Client: Which surface of the target does this antibody Fv cover?

Consultant: A largely hydrophobic patch, edged with charged side chains, on the U-box domain of the Arabidopsis thaliana E3 ubiquitin-protein ligase PUB22. All structures and binding outcomes here are computed predictions, not measurements.

Client: The target is: EIPSFFLCPISLDIMKDPVIVSTGITYDRESIEKWLFSGKKNSCPVTKQVITETDLTPNHTLRRLIQSWCTLNASY

The starting design is: VH: QVQLVQSGAEVKKPGASVKVSCKASGYDDDFYYMHWVRQAPGQRLEWMGWIHLDNGKTRYSQKFQDRVTITRDTSTTTAYMELSSLRSEDTAVYYCALGEVGRSAGPQNIWGQGTMVTVSS VL: DIVMTQSPDSLAVSLGERATINCKSSQSLLWEGTNKYYLAWYQQKPGQPPNLLIYWASTRASGVPDRFSGSGSGTDFTLTISSLQAEDVAVYYCHQGYSEPYTFGGGTKVEIK

Backbone model:
Amino acid sequence: EIPSFFLCPISLDIMKDPVIVSTGITYDRESIEKWLFSGKKNSCPVTKQVITETDLTPNHTLRRLIQSWCTLNASY
Amino acid sequence: QVQLVQSGAEVKKPGASVKVSCKASGYDDDFYYMHWVRQAPGQRLEWMGWIHLDNGKTRYSQKFQDRVTITRDTSTTTAYMELSSLRSEDTAVYYCALGEVGRSAGPQNIWGQGTMVTVSS
Amino acid sequence: DIVMTQSPDSLAVSLGERATINCKSSQSLLWEGTNKYYLAWYQQKPGQPPNLLIYWASTRASGVPDRFSGSGSGTDFTLTISSLQAEDVAVYYCHQGYSEPYTFGGGTKVEIK
């Protein structure tokens, strides 16, 4: 079905804007920003390690892979 | 400490609907999904769907998608599961359960006490 | 849907001896982005909701005694109770939280021999 590496561990949905955090985990930007800024958390949801930087790095390759997959599977 | 308290047992006739409530208390500021899971007598557990308690987004098992509606009331911290067009096969204990973001997808450590729904003619 | 197959269906074990329960999934439960297996084990006693024992295949949930351990990878997973206690009489379920619909195994009833 949907490959798990296309799914955000927070939203459990296909990522629209995948961003990588300092722990190496990729999340959808909207979800991780809400977790960190609106939820007043300072840790990676998966690893529980402190994210010492709020700099979210776009995962451009993953974004392109997701977009390509969605085009081939237009119903998603 | 977070606790989930569900509404009481229900007896329904085929074709009716049932709405089970699940009130969360002691709610932490961690992000949670509220899952609904049922268990027919002597059978395995069966996931029905979840609702994100903060934003109301829902996901349903395809098996139940045309008959189940999961909602929540943020002012009372209560989730609801409504199952329509009841059949005798829907006789089961219905559980709500919390899933912590970032762990496993699905229910985890906090479960309601269960609500028995009996469907009989 | 991911099919979860448990074995055996029931198991009788003497107090203090080891109980071993197996679970097979119809596909890999590895979430590659997190490098975790989304396999959990639950204990359920009559009239009670399930109680989480193990998540991520091998991580004990808070408050779970050390005699419970999980192992396995890919599609093959095992729950081990190293020294069975009277209070461990229950039905045990494996569960995959990898892909919707999240599915449970058929259960293994553990009894005192």

Consultant: Numbering is sequential along each chain. Binder residues are marked heavy or light, and the rest are the target's. Heavy F31 and V101 lie against W35, heavy Y33, W50 and A105 surround L12, and the light chain covers S4, F5, P9 and V46.

Client: Is heavy G102W + light L30D + light W31Q + light Y98S predicted to weaken binding?

Consultant: Yes, greatly. Light W31 and Y98 originally rest against S4 and hydrogen-bond to it. Losing both rings may matter, but the variant cannot be placed reliably, so its contacts are unknown.

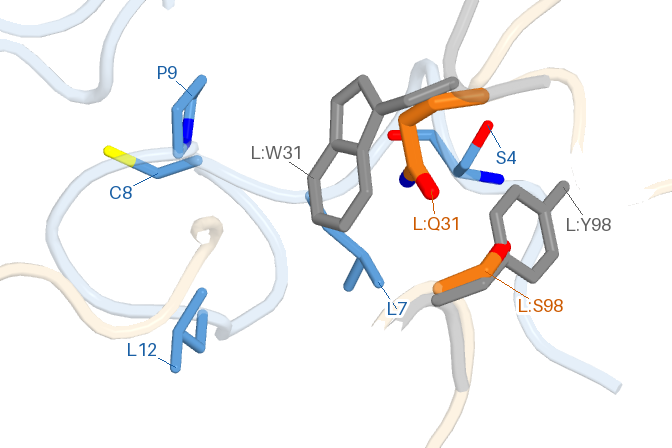
Light W31Q + Y98S near S4 and L7, overlaid on the earlier pose, with old side chains gray, new ones orange and target residues blue. Throughout, dashed lines are the polar contacts of just the one model drawn; a bond that most other predictions lack is treated as absent in the text.

Client: Should heavy A105T + light T34D + light Y102F go into affinity maturation?

Consultant: No; it seems to undermine predicted binding severely, leaving no trustworthy pose. Light T34 normally sits against P9 and V46, nonpolar neighbours that may tolerate a charge poorly.

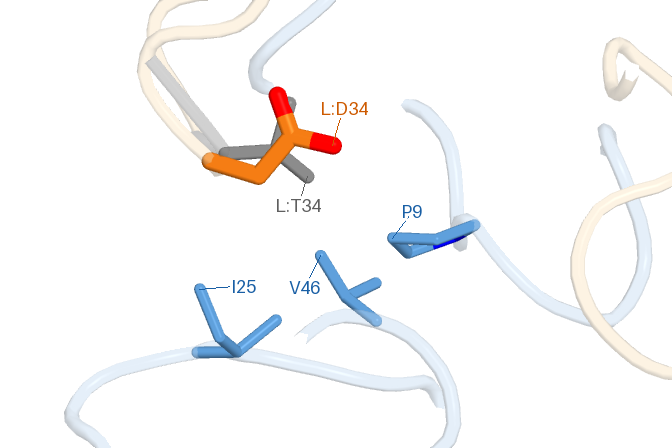
Light T34D near P9, I25 and V46, overlaid on the earlier pose.

Client: Should heavy H52K + light L30F + light G33N bind worse than the parent sequence?

Consultant: No, it is predicted to bind far better, and becomes the parent sequence. Light G33 only grazes I25, whereas asparagine rests against T26 and hydrogen-bonds to its backbone, plausibly anchoring CDR-L1. Heavy R103 and light W56 also gain contacts with V46. Heavy K52 and light F30 make little or no contact, though their contributions cannot be separated out.

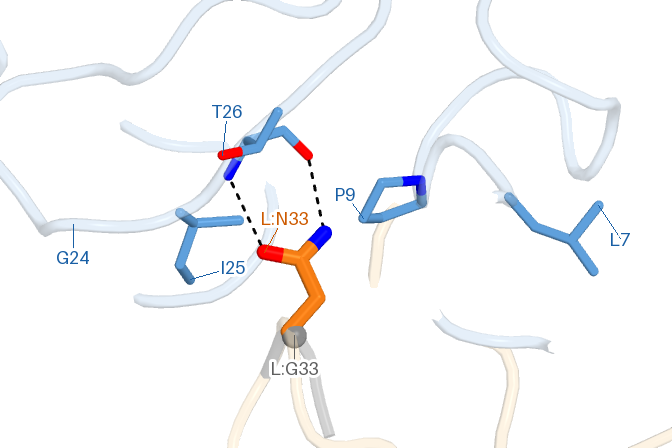
Light G33N beside I25 and T26.

Client: Does heavy F31M + N55Y + V101F + R103N make a weaker binder?

Consultant: Yes, much weaker in the prediction. Heavy F101 adds P9 and P45, and heavy Y55 bonds to E30. However, heavy M31 loses G39, heavy N103 loses the V46 hydrogen bond, and heavy Y33 and W50 release L12. The new contacts apparently cannot replace the established ones.

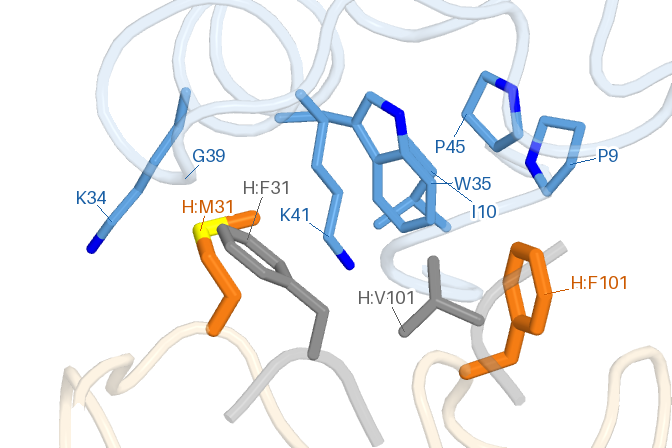
Heavy F31M + V101F around I10, K34 and W35.

Client: Does light W31N + Y98H belong in the maturation round?

Consultant: Yes; it seems to boost predicted binding, so both substitutions carry forward. Both positions go from hydrogen-bonding with S4 to merely brushing it, but light E32 gains a backbone hydrogen bond to S4, and light N33 bonds to the L7 backbone. Smaller side chains may let the loop settle differently.

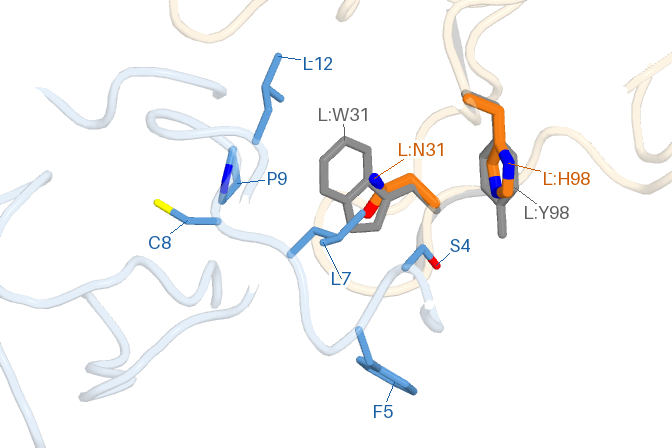
Light W31N + Y98H near S4, F5 and L7.

Client: Would heavy A105V + light Y102W bind worse than the parent sequence?

Consultant: No, predicted binding is about the same, and the parent sequence stays. Heavy V105 loses L12 while light W102 turns a faint L12 contact into a firm one, possibly an even trade.

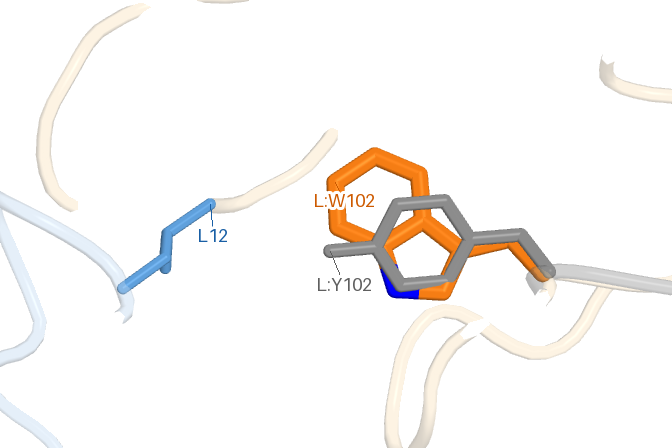
Light Y102W beside L12.

Client: Does heavy K52N + heavy A105G + heavy P107G + light N31F weaken the binder?

Consultant: Yes, computed binding falls sharply. Light F31 reaches S4 and L7, but heavy N52 loses I10, heavy G105 loses L12, and heavy F31 leaves W35. Two new glycines may also make CDR-H3 too flexible.

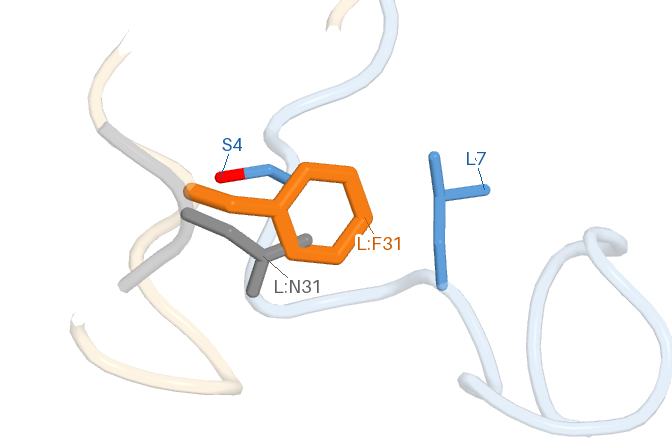
Light N31F beside S4 and L7.

Client: Should heavy Q108L + light E32G + light T34V go forward?

Consultant: It is optional; predicted binding seems unaffected, and the parent sequence stands. Heavy position 108 has no stable contact either way. Light G32 loses F5 but keeps the backbone bond to S4, which needs no side chain. Light V34, shaped like threonine, still meets P9 and V46.

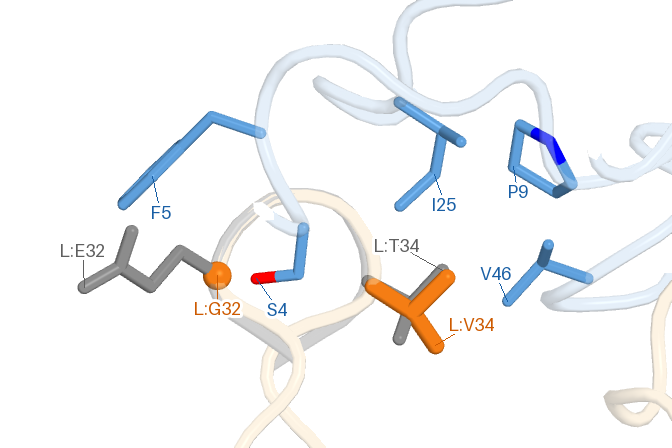
Light T34V + E32G near S4, F5, P9 and V46.

Client: We are choosing designs to keep, so should heavy K57R + heavy G102E + heavy P107T + light E32L bind worse than the parent sequence?

Consultant: No, it is expected to bind better, and all four substitutions are kept. Where glycine only skims the target, heavy E102 lies against W35 and K48, with a backbone hydrogen bond to K48; its acid may suit that lysine. Heavy R57 retains the D13 salt bridge and adds a bond to the S11 backbone. Light L32 keeps F5 but loses the S4 bond, and heavy T107 makes no lasting contact. No single substitution can take the credit.

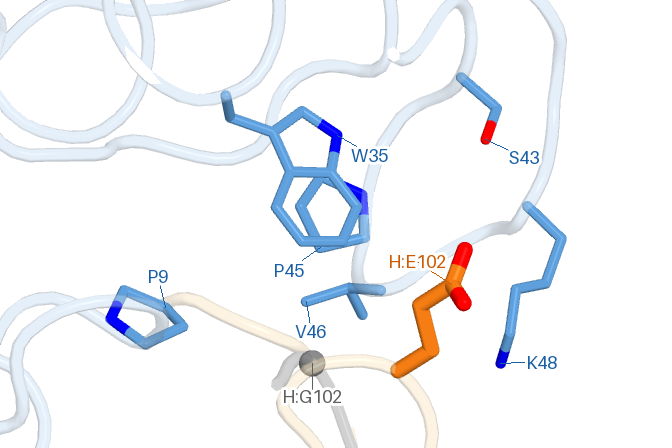
Heavy G102E near W35, P45 and K48.

Client: Does heavy Y33F + heavy R57K + heavy A105G + light N31F give a weaker binder?

Consultant: Yes, far weaker as modelled. Without its hydroxyl, heavy F33 cannot hydrogen-bond to the I10 and S11 backbone. Heavy K57 also drops its S11 bond, heavy G105 hardly reaches L12, and light F31 trades F5 for S4. A loosened grip on the loop carrying L12 is a plausible cause.

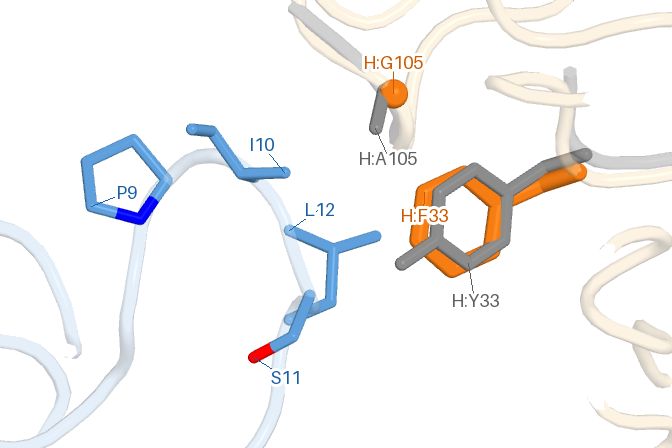
Heavy Y33F + A105G near I10, S11 and L12.

Client: Should heavy F31W + light N31L enter affinity maturation?

Consultant: No; it seems to undermine predicted binding badly. Heavy W31 keeps I10, K34 and W35 but loses G39 and K41, suggesting the larger ring fits less well. Light L31 adds S4 contact, yet could share the blame.

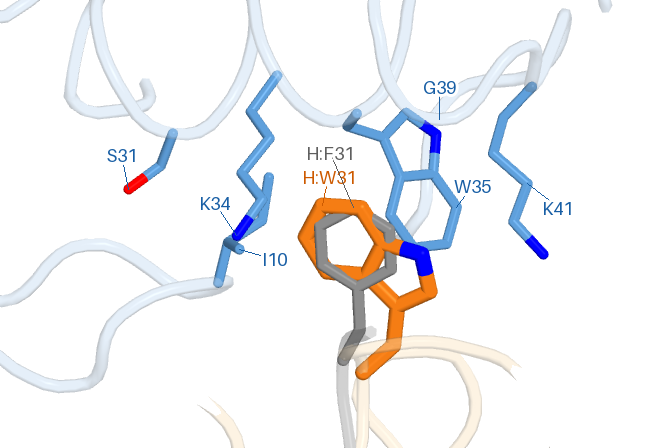
Heavy F31W among I10, K34, W35, G39 and K41.

Client: Would heavy F31E + light N33T + light T34L fall below the parent sequence?

Consultant: Yes, its predicted binding is far worse. Heavy E31 retains only W35, and light T33 loses T26, although light L34 adds I25. Despite the nearby lysines, an acid seems a poor replacement for the ring.

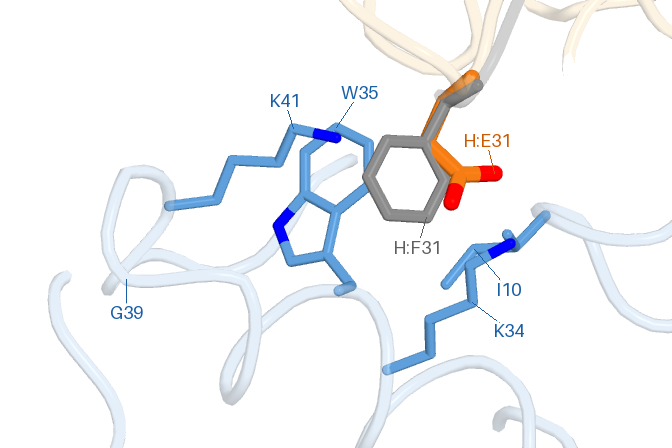
Heavy F31E near K34, W35 and K41.

Client: Does light N31D + N33T + Y102F weaken binding?

Consultant: Yes, the predicted loss is large. In the parent sequence, both light asparagines touch F5, light N33 bonds to T26, and light Y102 grazes L12. The variant has no dependable pose, so contacts cannot settle the cause.

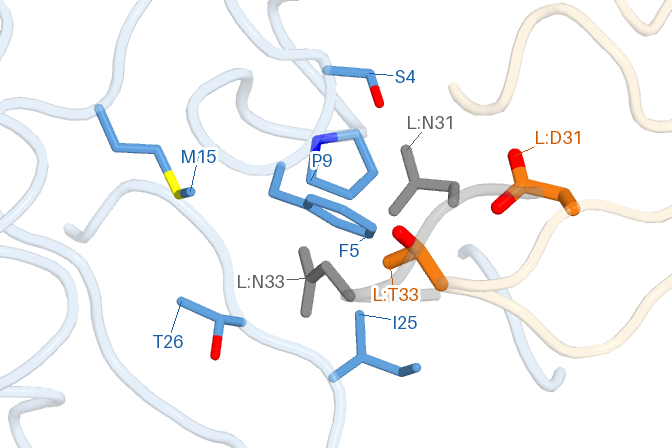
Light N33T + N31D near F5 and T26.

Client: Is heavy D30L + heavy A105V + light T34Y worth taking into maturation?

Consultant: No; it seems to cut predicted binding steeply. Heavy L30 loses a faint K34 contact, heavy V105 loses L12, and light Y34 adds I25. Since heavy A105V also appears in a neutral variant, the tyrosine's bulk or the lost acid may matter more.

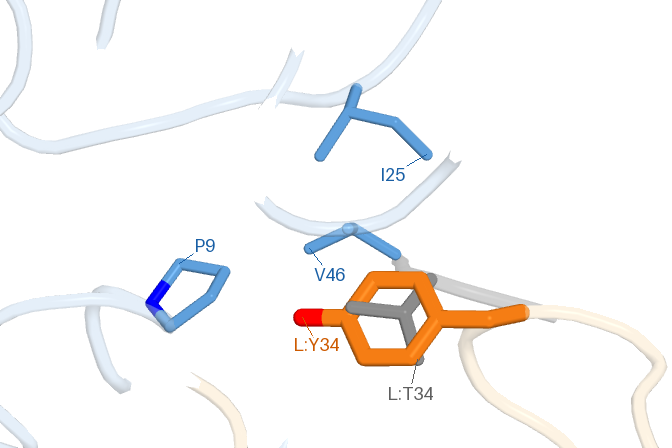
Light T34Y beside P9, I25 and V46.

Client: Should light N31L + N33M + Y102L bind worse than the parent sequence?

Consultant: Yes, far worse by prediction, with no reliable placement. Methionine cannot reproduce the side-chain hydrogen bonding of light N33, so losing the T26 anchor is a reasonable guess.

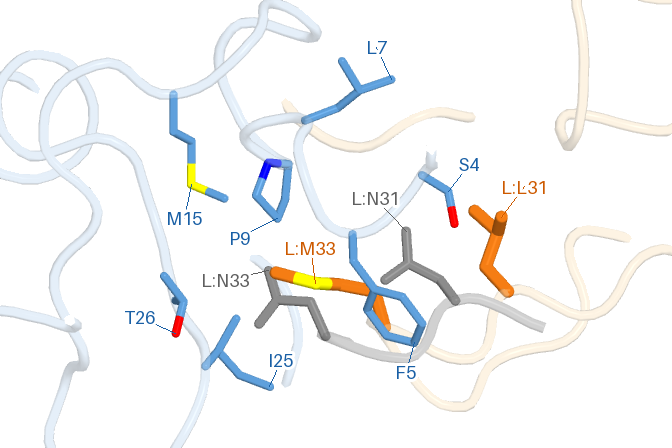
Light N33M + N31L near F5, I25 and T26.

Client: Which design comes out best?

Consultant: The one combining heavy H52K + K57R + G102E + P107T with light L30F + W31N + E32L + G33N + Y98H. It is predicted to bind far better than the start, with a confidently modelled interface.

Its sequence is: VH: QVQLVQSGAEVKKPGASVKVSCKASGYDDDFYYMHWVRQAPGQRLEWMGWIKLDNGRTRYSQKFQDRVTITRDTSTTTAYMELSSLRSEDTAVYYCALGEVERSAGTQNIWGQGTMVTVSS VL: DIVMTQSPDSLAVSLGERATINCKSSQSLFNLNTNKYYLAWYQQKPGQPPNLLIYWASTRASGVPDRFSGSGSGTDFTLTISSLQAEDVAVYYCHQGHSEPYTFGGGTKVEIK

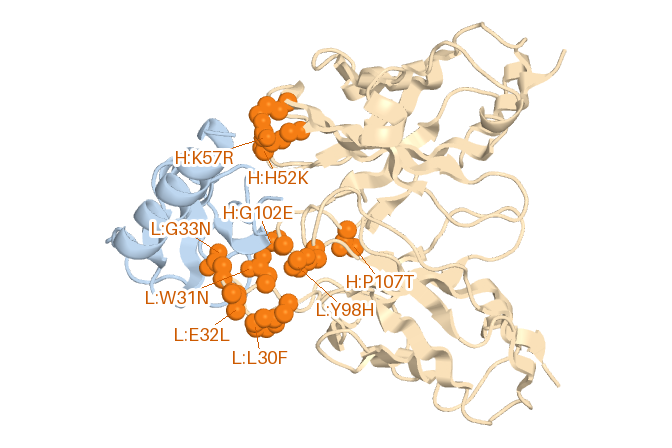
The final complex, with the target pale blue, the binder pale orange and side chains differing from the start as orange spheres.

Client: What does this target want from a binder?

Consultant: The predictions favor closely fitted nonpolar contacts: heavy F31 and V101 at I10 and W35, heavy W50 and A105 at L12, and a compact threonine or valine at light position 34 against P9 and V46. They also favor hydrogen bonds to the target's backbone from heavy Y33, R57 and R59 and light N33. Around the edge, the acids heavy D29, D54 and E102 face K41, K34 and K48, while heavy R57 and R59 pair with D13.

Because substitutions come in groups, the warnings are inferences. The predictions argue against replacing heavy F31 or light N31 and N33, removing the heavy Y33 hydroxyl, putting glycine at heavy position 105, and placing an acid or a bulky side chain at light position 34.